# Mutating a minibinder against an Albimonas receiver domain

The binder covers a surface formed by helices near the two ends of the target's chain and the loops leading into them. The target is a response regulator receiver domain-containing protein from Albimonas. All structures and binding effects described here are computed, and none is measured.

Target sequence: MTPIPLIALVDDDAPFLRAMESLMRALGWRAEGFSSAEGFLGSTARTEAACIVSDVQMPGMGGMELMRRLAAEGGGAPVILVTARTEARLDEEARAGGALCLLRKPVEPQALIDCVSRALDAA

Starting binder, 87 residues: MSPRELYRAIRRLQRLIRRLIENNPGIDDSLADFFDYAIREFRRARRRSRRRGDGEDAVARFLRRFLRAFLSFYRIVQRLIERARRQ

Co-folded model of the target and the binder:
């Protein structure tokens, strides 16, 4: 039997974080939310997650730095970045850092689902 | 569509989605909060546009993206409700 993949969700906006957890679970995936990158890094989800969805701009460590930290460890799960920022250069920065997707808020939920599905299929 | 028309459509759709979620106990109510961030961003963008006295095209572009995101969400919520009823 194939284990149900875990989606890690990292965002300091609690209502959005809870809604994302609810969405992932309703679609049949396991989901665990973290209000900070530091909280995620200190958890077992760091190595268990099959896919990581992270906000770019958070207090403390941001999503780009989180992604760099995970890449330095090697073999990390695919990272999907989400941002309210509009600067065009962020697309190149995300790609250069190895992000699977960069999604702009307000997030189109189907686009998020499609990116998560791609992450899980690539594994 | 004008920004006013787009805004009305978004608000109507928001009310519809919230009612659908609230009326279906198999759906986690937290899902209704998915766009709280976007509502806050819309209010900020509208305040900025009003202060400058222009930017109607920028507001309309934001509202069209927002409406598209809401329509995507509505379709997903409908699918989740249908799945829950089959169980």
């Amino acid at each position: 039997m194939t284990p149900i993949p875990l989606i890690a969700l990292v965002d300091d906006d609690a209502p959005f974080l809870r809604a994302m957890e609810s969405l992932m679970r309703a679609l049949g995936w396991r989901a665990e939310g973290f209000s900070s990158a530091e909280g995620f890094l200190g958890s077992t989800a760091r190595t268990e997650a099959a896919c990581i969805v992270s906000d770019v701009q958070m207090p403390g460590m941001g999503g780009m730095e989180l992604m760099r930290r995970l890449a330095a460890e090697g073999g990390g799960a695919p990272v999907i970045l989400v941002t309210a920022r509009t600067e065009a250069r962020l697309d190149e920065e995300a790609r250069a850092g190895g992000a699977l997707c960069l999604l702009r808020k307000p997030v189109e939920p189907q686009a998020l689902i499609d990116c998560v599905s791609r992450a899980l299929d690539a594994a | 569509m004008s920004p006013r028309e787009l805004y009305r459509a978004i608000r109507r759709l928001q009310r519809l989605i919230r009612r659908l979620i609230e009326n279906n106990p198999g759906i986690d109510d937290s899902l209704a909060d998915f766009f709280d961030y976007a509502i806050r961003e819309f209010r900020r963008a509208r305040r900025r546009s009003r202060r400058r006295g222009d930017g109607e095209d920028a507001v309309a572009r934001f509202l069209r993206r927002f409406l598209r995101a809401f329509l995507s969400f509505y379709r997903i919520v409908q699918r989740l409700i249908e799945r829950a009823r089959r169980q």

Each design is compared with the parent sequence, meaning the best binder so far.

## S72D

Q: Would S72D, in the binder's third helix, be preferred over the parent sequence?

A: No, the parent is predicted to bind better. Ser72 packs against target Glu108 and hydrogen-bonds to the Gln110 backbone. Aspartate touches Gln110 but loses that bond and probably repels Glu108. Binder Phe73 also loses contact with target Pro109.

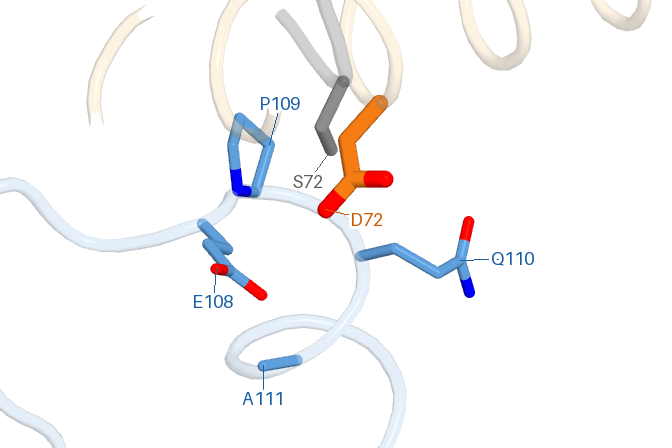
S72D beside target Glu108 to Ala111, with the old side chain gray, the new one orange and target residues blue. The close-ups each come from a single predicted structure, whose polar contacts are dashed; the text goes by what most predictions agree on, which may be fewer bonds.

## L80K

Q: Is the interaction likely to be reinforced by L80K, in the third helix?

A: No, it is predicted to be severely undermined. Leu80 rests against target Ala26, whereas the lysine variant has no reliable pose. A charge may suit this nonpolar contact poorly.

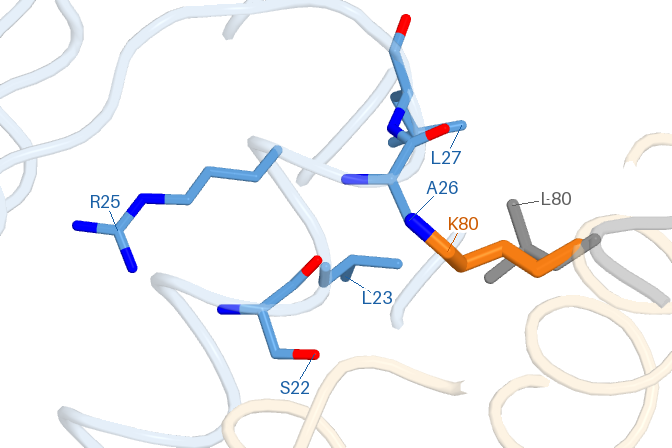
L80K overlaid on the parent's pose, near target Leu23, Ala26 and Leu27.

## F34I

Q: True or false: F34I, in the second helix, changes binding very little.

A: False; predicted binding deteriorates sharply. Phe34 spans target Phe16, Ala19, Met20, Leu23 and Pro109. Isoleucine reaches only Ala19 and Leu23, suggesting that it is too small for this hydrophobic patch.

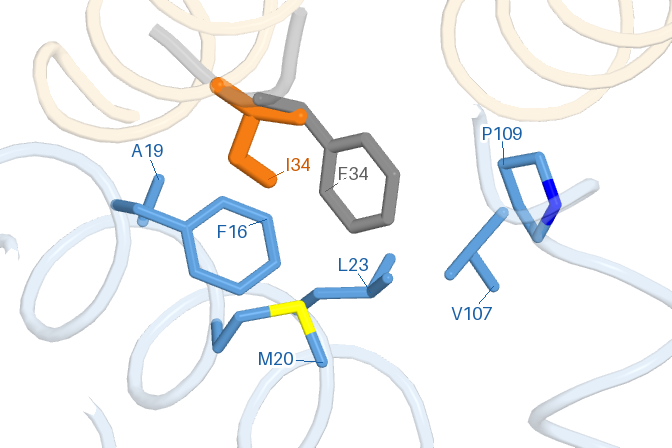
F34I among target Phe16, Ala19, Met20, Leu23 and Pro109.

## F73R

Q: Would F73R, in the third helix, engage the target better than the parent?

A: No, the prediction strongly favors the parent. Phe73 lies against target Pro109, and with arginine no dependable pose emerges. A flexible, charged chain is probably a poor substitute for an aromatic face against proline.

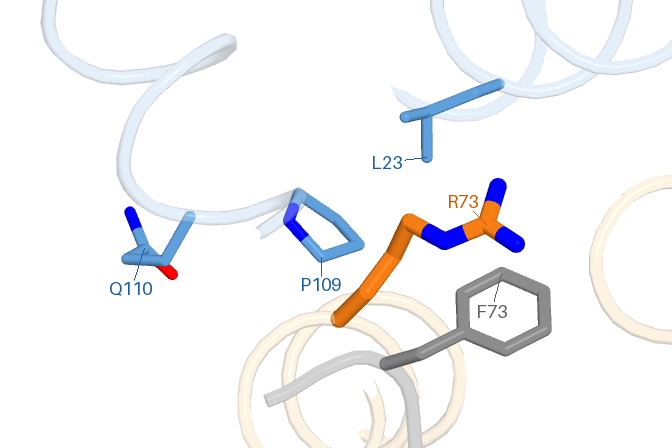
F73R overlaid on the parent's pose, near target Leu23, Pro109 and Gln110.

## F66I

Q: Is F66I, in the third helix, likely to strengthen the interaction?

A: No, it is expected to weaken it greatly. Phenylalanine and isoleucine both touch target Pro106, so the contacts do not explain the loss. A flat ring may fit better than a branched chain.

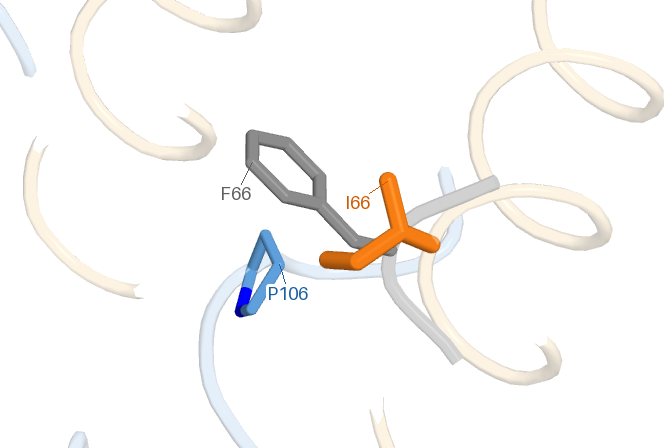
F66I beside target Pro106.

## R65A

Q: True or false: R65A, in the third helix, makes little difference to binding.

A: False; modelled binding becomes far worse. Arg65 hydrogen-bonds to the backbone of target Lys105, which alanine's side chain cannot do, and the variant has no reliable pose. The bond may matter in this particular parent.

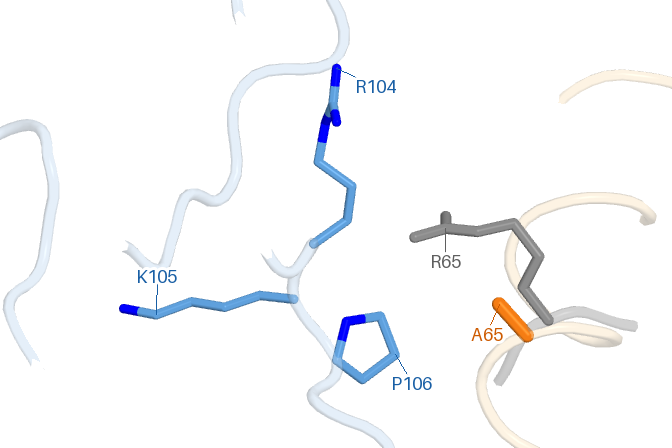
R65A near target Arg104, Lys105 and Pro106.

## S72A

Q: Would S72A be preferred over the parent sequence?

A: No, the parent is predicted to bind far better. Alanine removes the hydroxyl from a residue that hydrogen-bonds to the target's Gln110 backbone, and the pose becomes uncertain. Together with S72D, this suggests a need for a small hydrogen-bond donor.

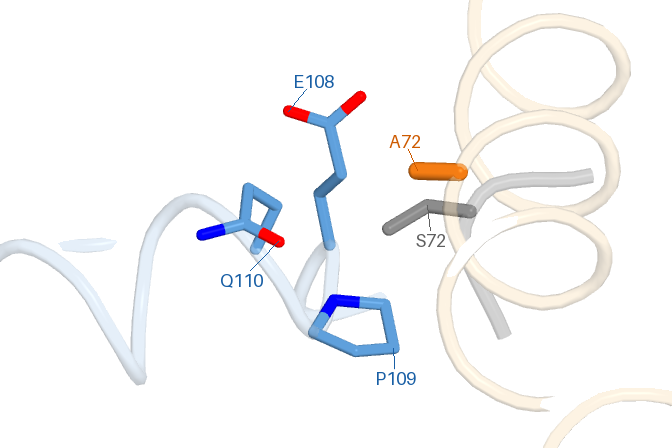
S72A near target Glu108, Pro109 and Gln110.

## I76F

Q: Is the interaction likely to be reinforced by I76F, in the third helix?

A: No, the prediction is a large loss. Ile76 nestles against target Pro109, Gln110 and Ile113. Phenylalanine yields no trustworthy pose, perhaps because its ring is too bulky.

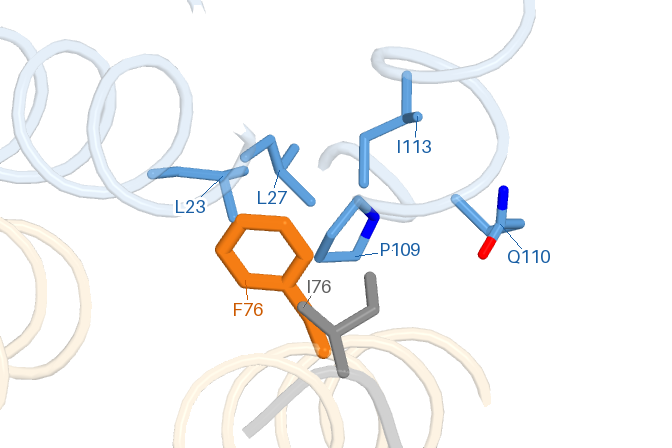
I76F overlaid on the parent's pose, near target Pro109, Gln110 and Ile113.

## S30A

Q: True or false: S30A, in the second helix, leaves binding much as it is.

A: False; computed binding falls steeply. Ser30 sits against target Ser22, while alanine only grazes Arg18, Ala19 and Ser22. Looser contact may contribute, though it hardly explains so large a loss.

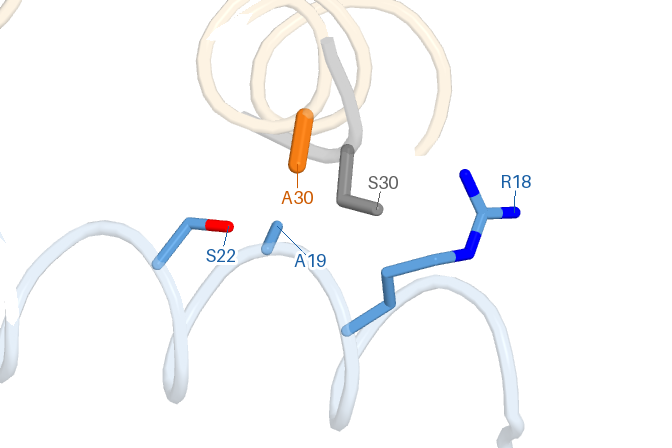
S30A beside target Arg18, Ala19 and Ser22.

## F34H

Q: Would F34H engage the target better than the parent?

A: No, it is predicted to bind much worse. Histidine gives no reliable pose in place of Phe34's broad contact with the hydrophobic patch. It is smaller and more polar, so this result and F34I suggest that the site needs a large nonpolar ring.

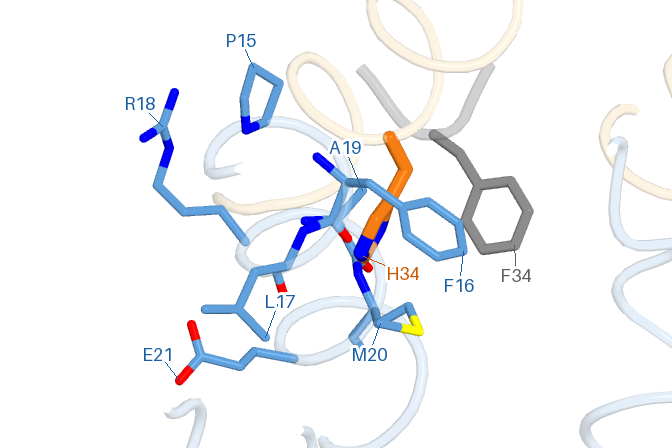
F34H overlaid on the parent's pose, beside target Pro15 to Glu21.

## A69S

Q: Is A69S, in the third helix, likely to strengthen the interaction?

A: No, it is expected to weaken it. Ala69 lightly brushes target Pro106 to Pro109, and serine adds a hydrogen bond to the Val107 backbone. That bond may not repay the cost of taking a hydroxyl away from water.

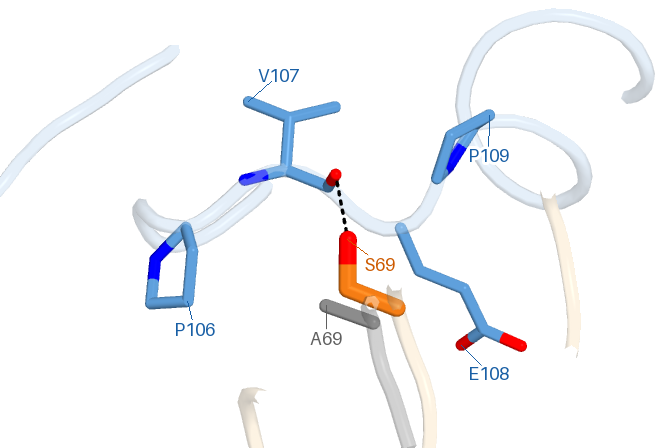
A69S beside target Pro106 to Pro109.

## L31D

Q: True or false: L31D, in the second helix, changes binding very little.

A: False; predicted binding deteriorates badly. Leu31 meets target Leu23, whereas the aspartate variant cannot be placed with confidence. Replacing a hydrophobic contact with a short acid is the likely cause.

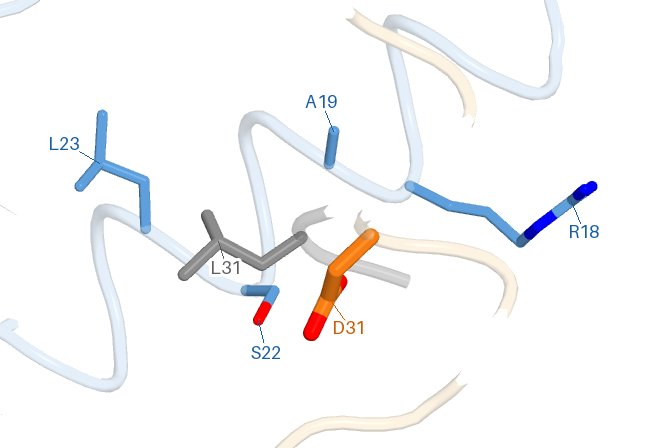
L31D overlaid on the parent's pose, near target Ser22 and Leu23.

## R46A

Q: Would R46A, in the second helix, be preferred over the parent sequence?

A: Yes, it is predicted to bind better. Neither arginine nor alanine touches the target consistently, so contacts do not explain the gain. An indirect effect on the binder's helix or charge is possible. R46A becomes part of the parent sequence.

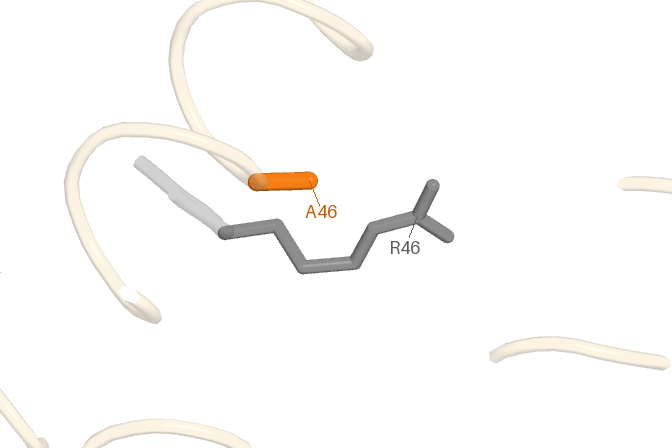
R46A with the old binder overlaid on the new pose and no target residue close enough to draw.

## D33V

Q: Is the interaction likely to be reinforced by D33V, in the second helix?

A: Yes, the prediction improves. Asp33 only skims target Ser22, while valine packs against it. An uncharged, branched side chain probably settles onto this helix more readily than a water-loving acid. D33V joins R46A in the parent.

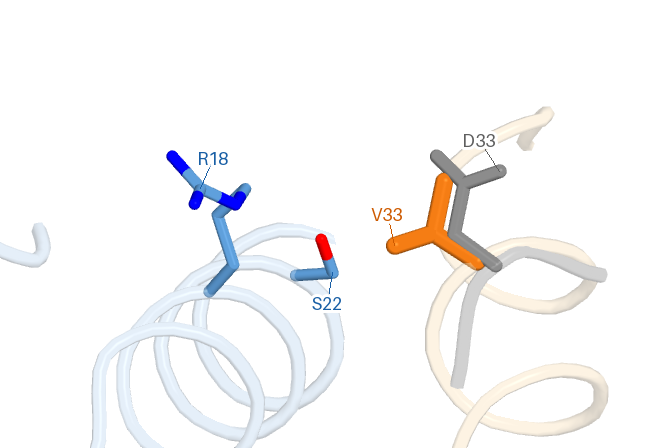
D33V beside target Arg18 and Ser22.

## R65A with R46A/D33V

Q: True or false: added to the R46A/D33V parent, R65A changes binding very little.

A: True; predicted binding is about the same. Arg65 now rests on target Pro106 without its earlier hydrogen bond, and alanine keeps that contact. Binder Glu41 also comes near the like-charged target Asp13. Arginine apparently has less to contribute in this parent, showing how a mutation's effect can depend on its background. The parent keeps Arg65.

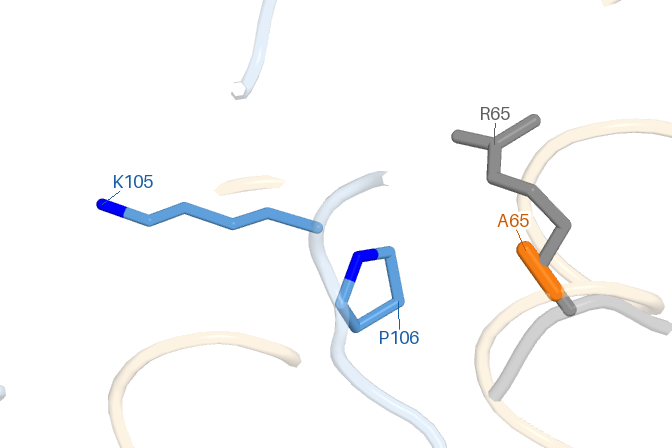
R65A near target Lys105 and Pro106.

## F66H

Q: Would F66H be preferred over the R46A/D33V parent?

A: Yes, it is predicted to bind better. Histidine packs against target Pro106 just as phenylalanine does, so the contacts leave the gain unexplained. It keeps the flat ring that isoleucine lacks, although F66I was tried in a different parent. F66H is carried forward.

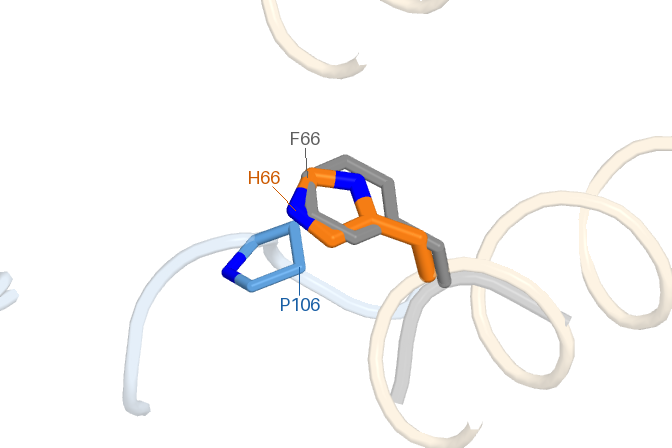
F66H beside target Pro106.

## The resulting binder

The best design is D33V/R46A/F66H, with a confidently modelled interface and far better predicted binding than the start.

Final sequence: MSPRELYRAIRRLQRLIRRLIENNPGIDDSLAVFFDYAIREFRRAARRSRRRGDGEDAVARFLRRHLRAFLSFYRIVQRLIERARRQ

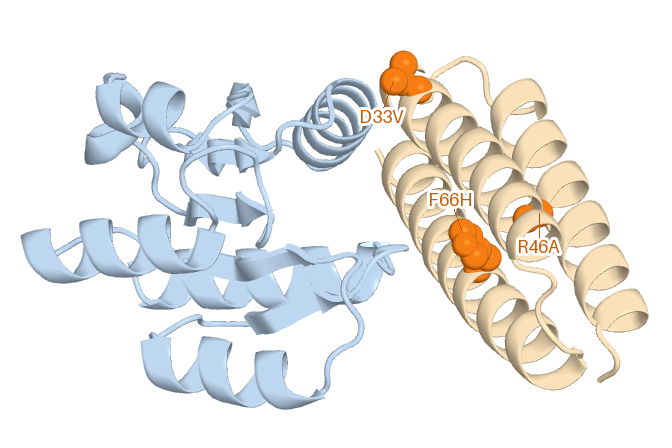
The final complex, with the target pale blue, the binder pale orange and the mutated side chains as orange spheres.

## What this target wants from a binder

The predictions favor a hydrophobic center. Binder Phe34 supplies a large nonpolar ring against target Ala19, Met20, Leu23 and Pro109. Phe73 also covers Pro109, and the smaller, branched Ile76 fits against Pro109, Gln110 and Ile113.

Along the target's first helix, they favor binder Ser30 and Val33 against Ser22, and Leu31, which ends up against Ala26. Binder Tyr37, never varied, covers Pro15, Phe16 and Ala19 in the final model.

Along the target's Pro106 to Gln110 stretch, they favor a flat ring at binder position 66, with histidine the best tried, alanine at 69 and a hydrogen-bonding serine at 72. Binder Arg68 forms a salt bridge with Glu108 and Arg79 hydrogen-bonds to Gln110, though neither was varied. Arg65 matters only in the starting background, and away from the interface Ala46 is preferred to arginine.

The predictions argue against the charged replacements tried at binder positions 31, 73 and 80, even though Leu80 is no longer a clear contact in the final model. They also disfavor an acid beside target Glu108, a smaller side chain at binder position 34, extra bulk at 76, and removing the hydroxyl at 30 or 72.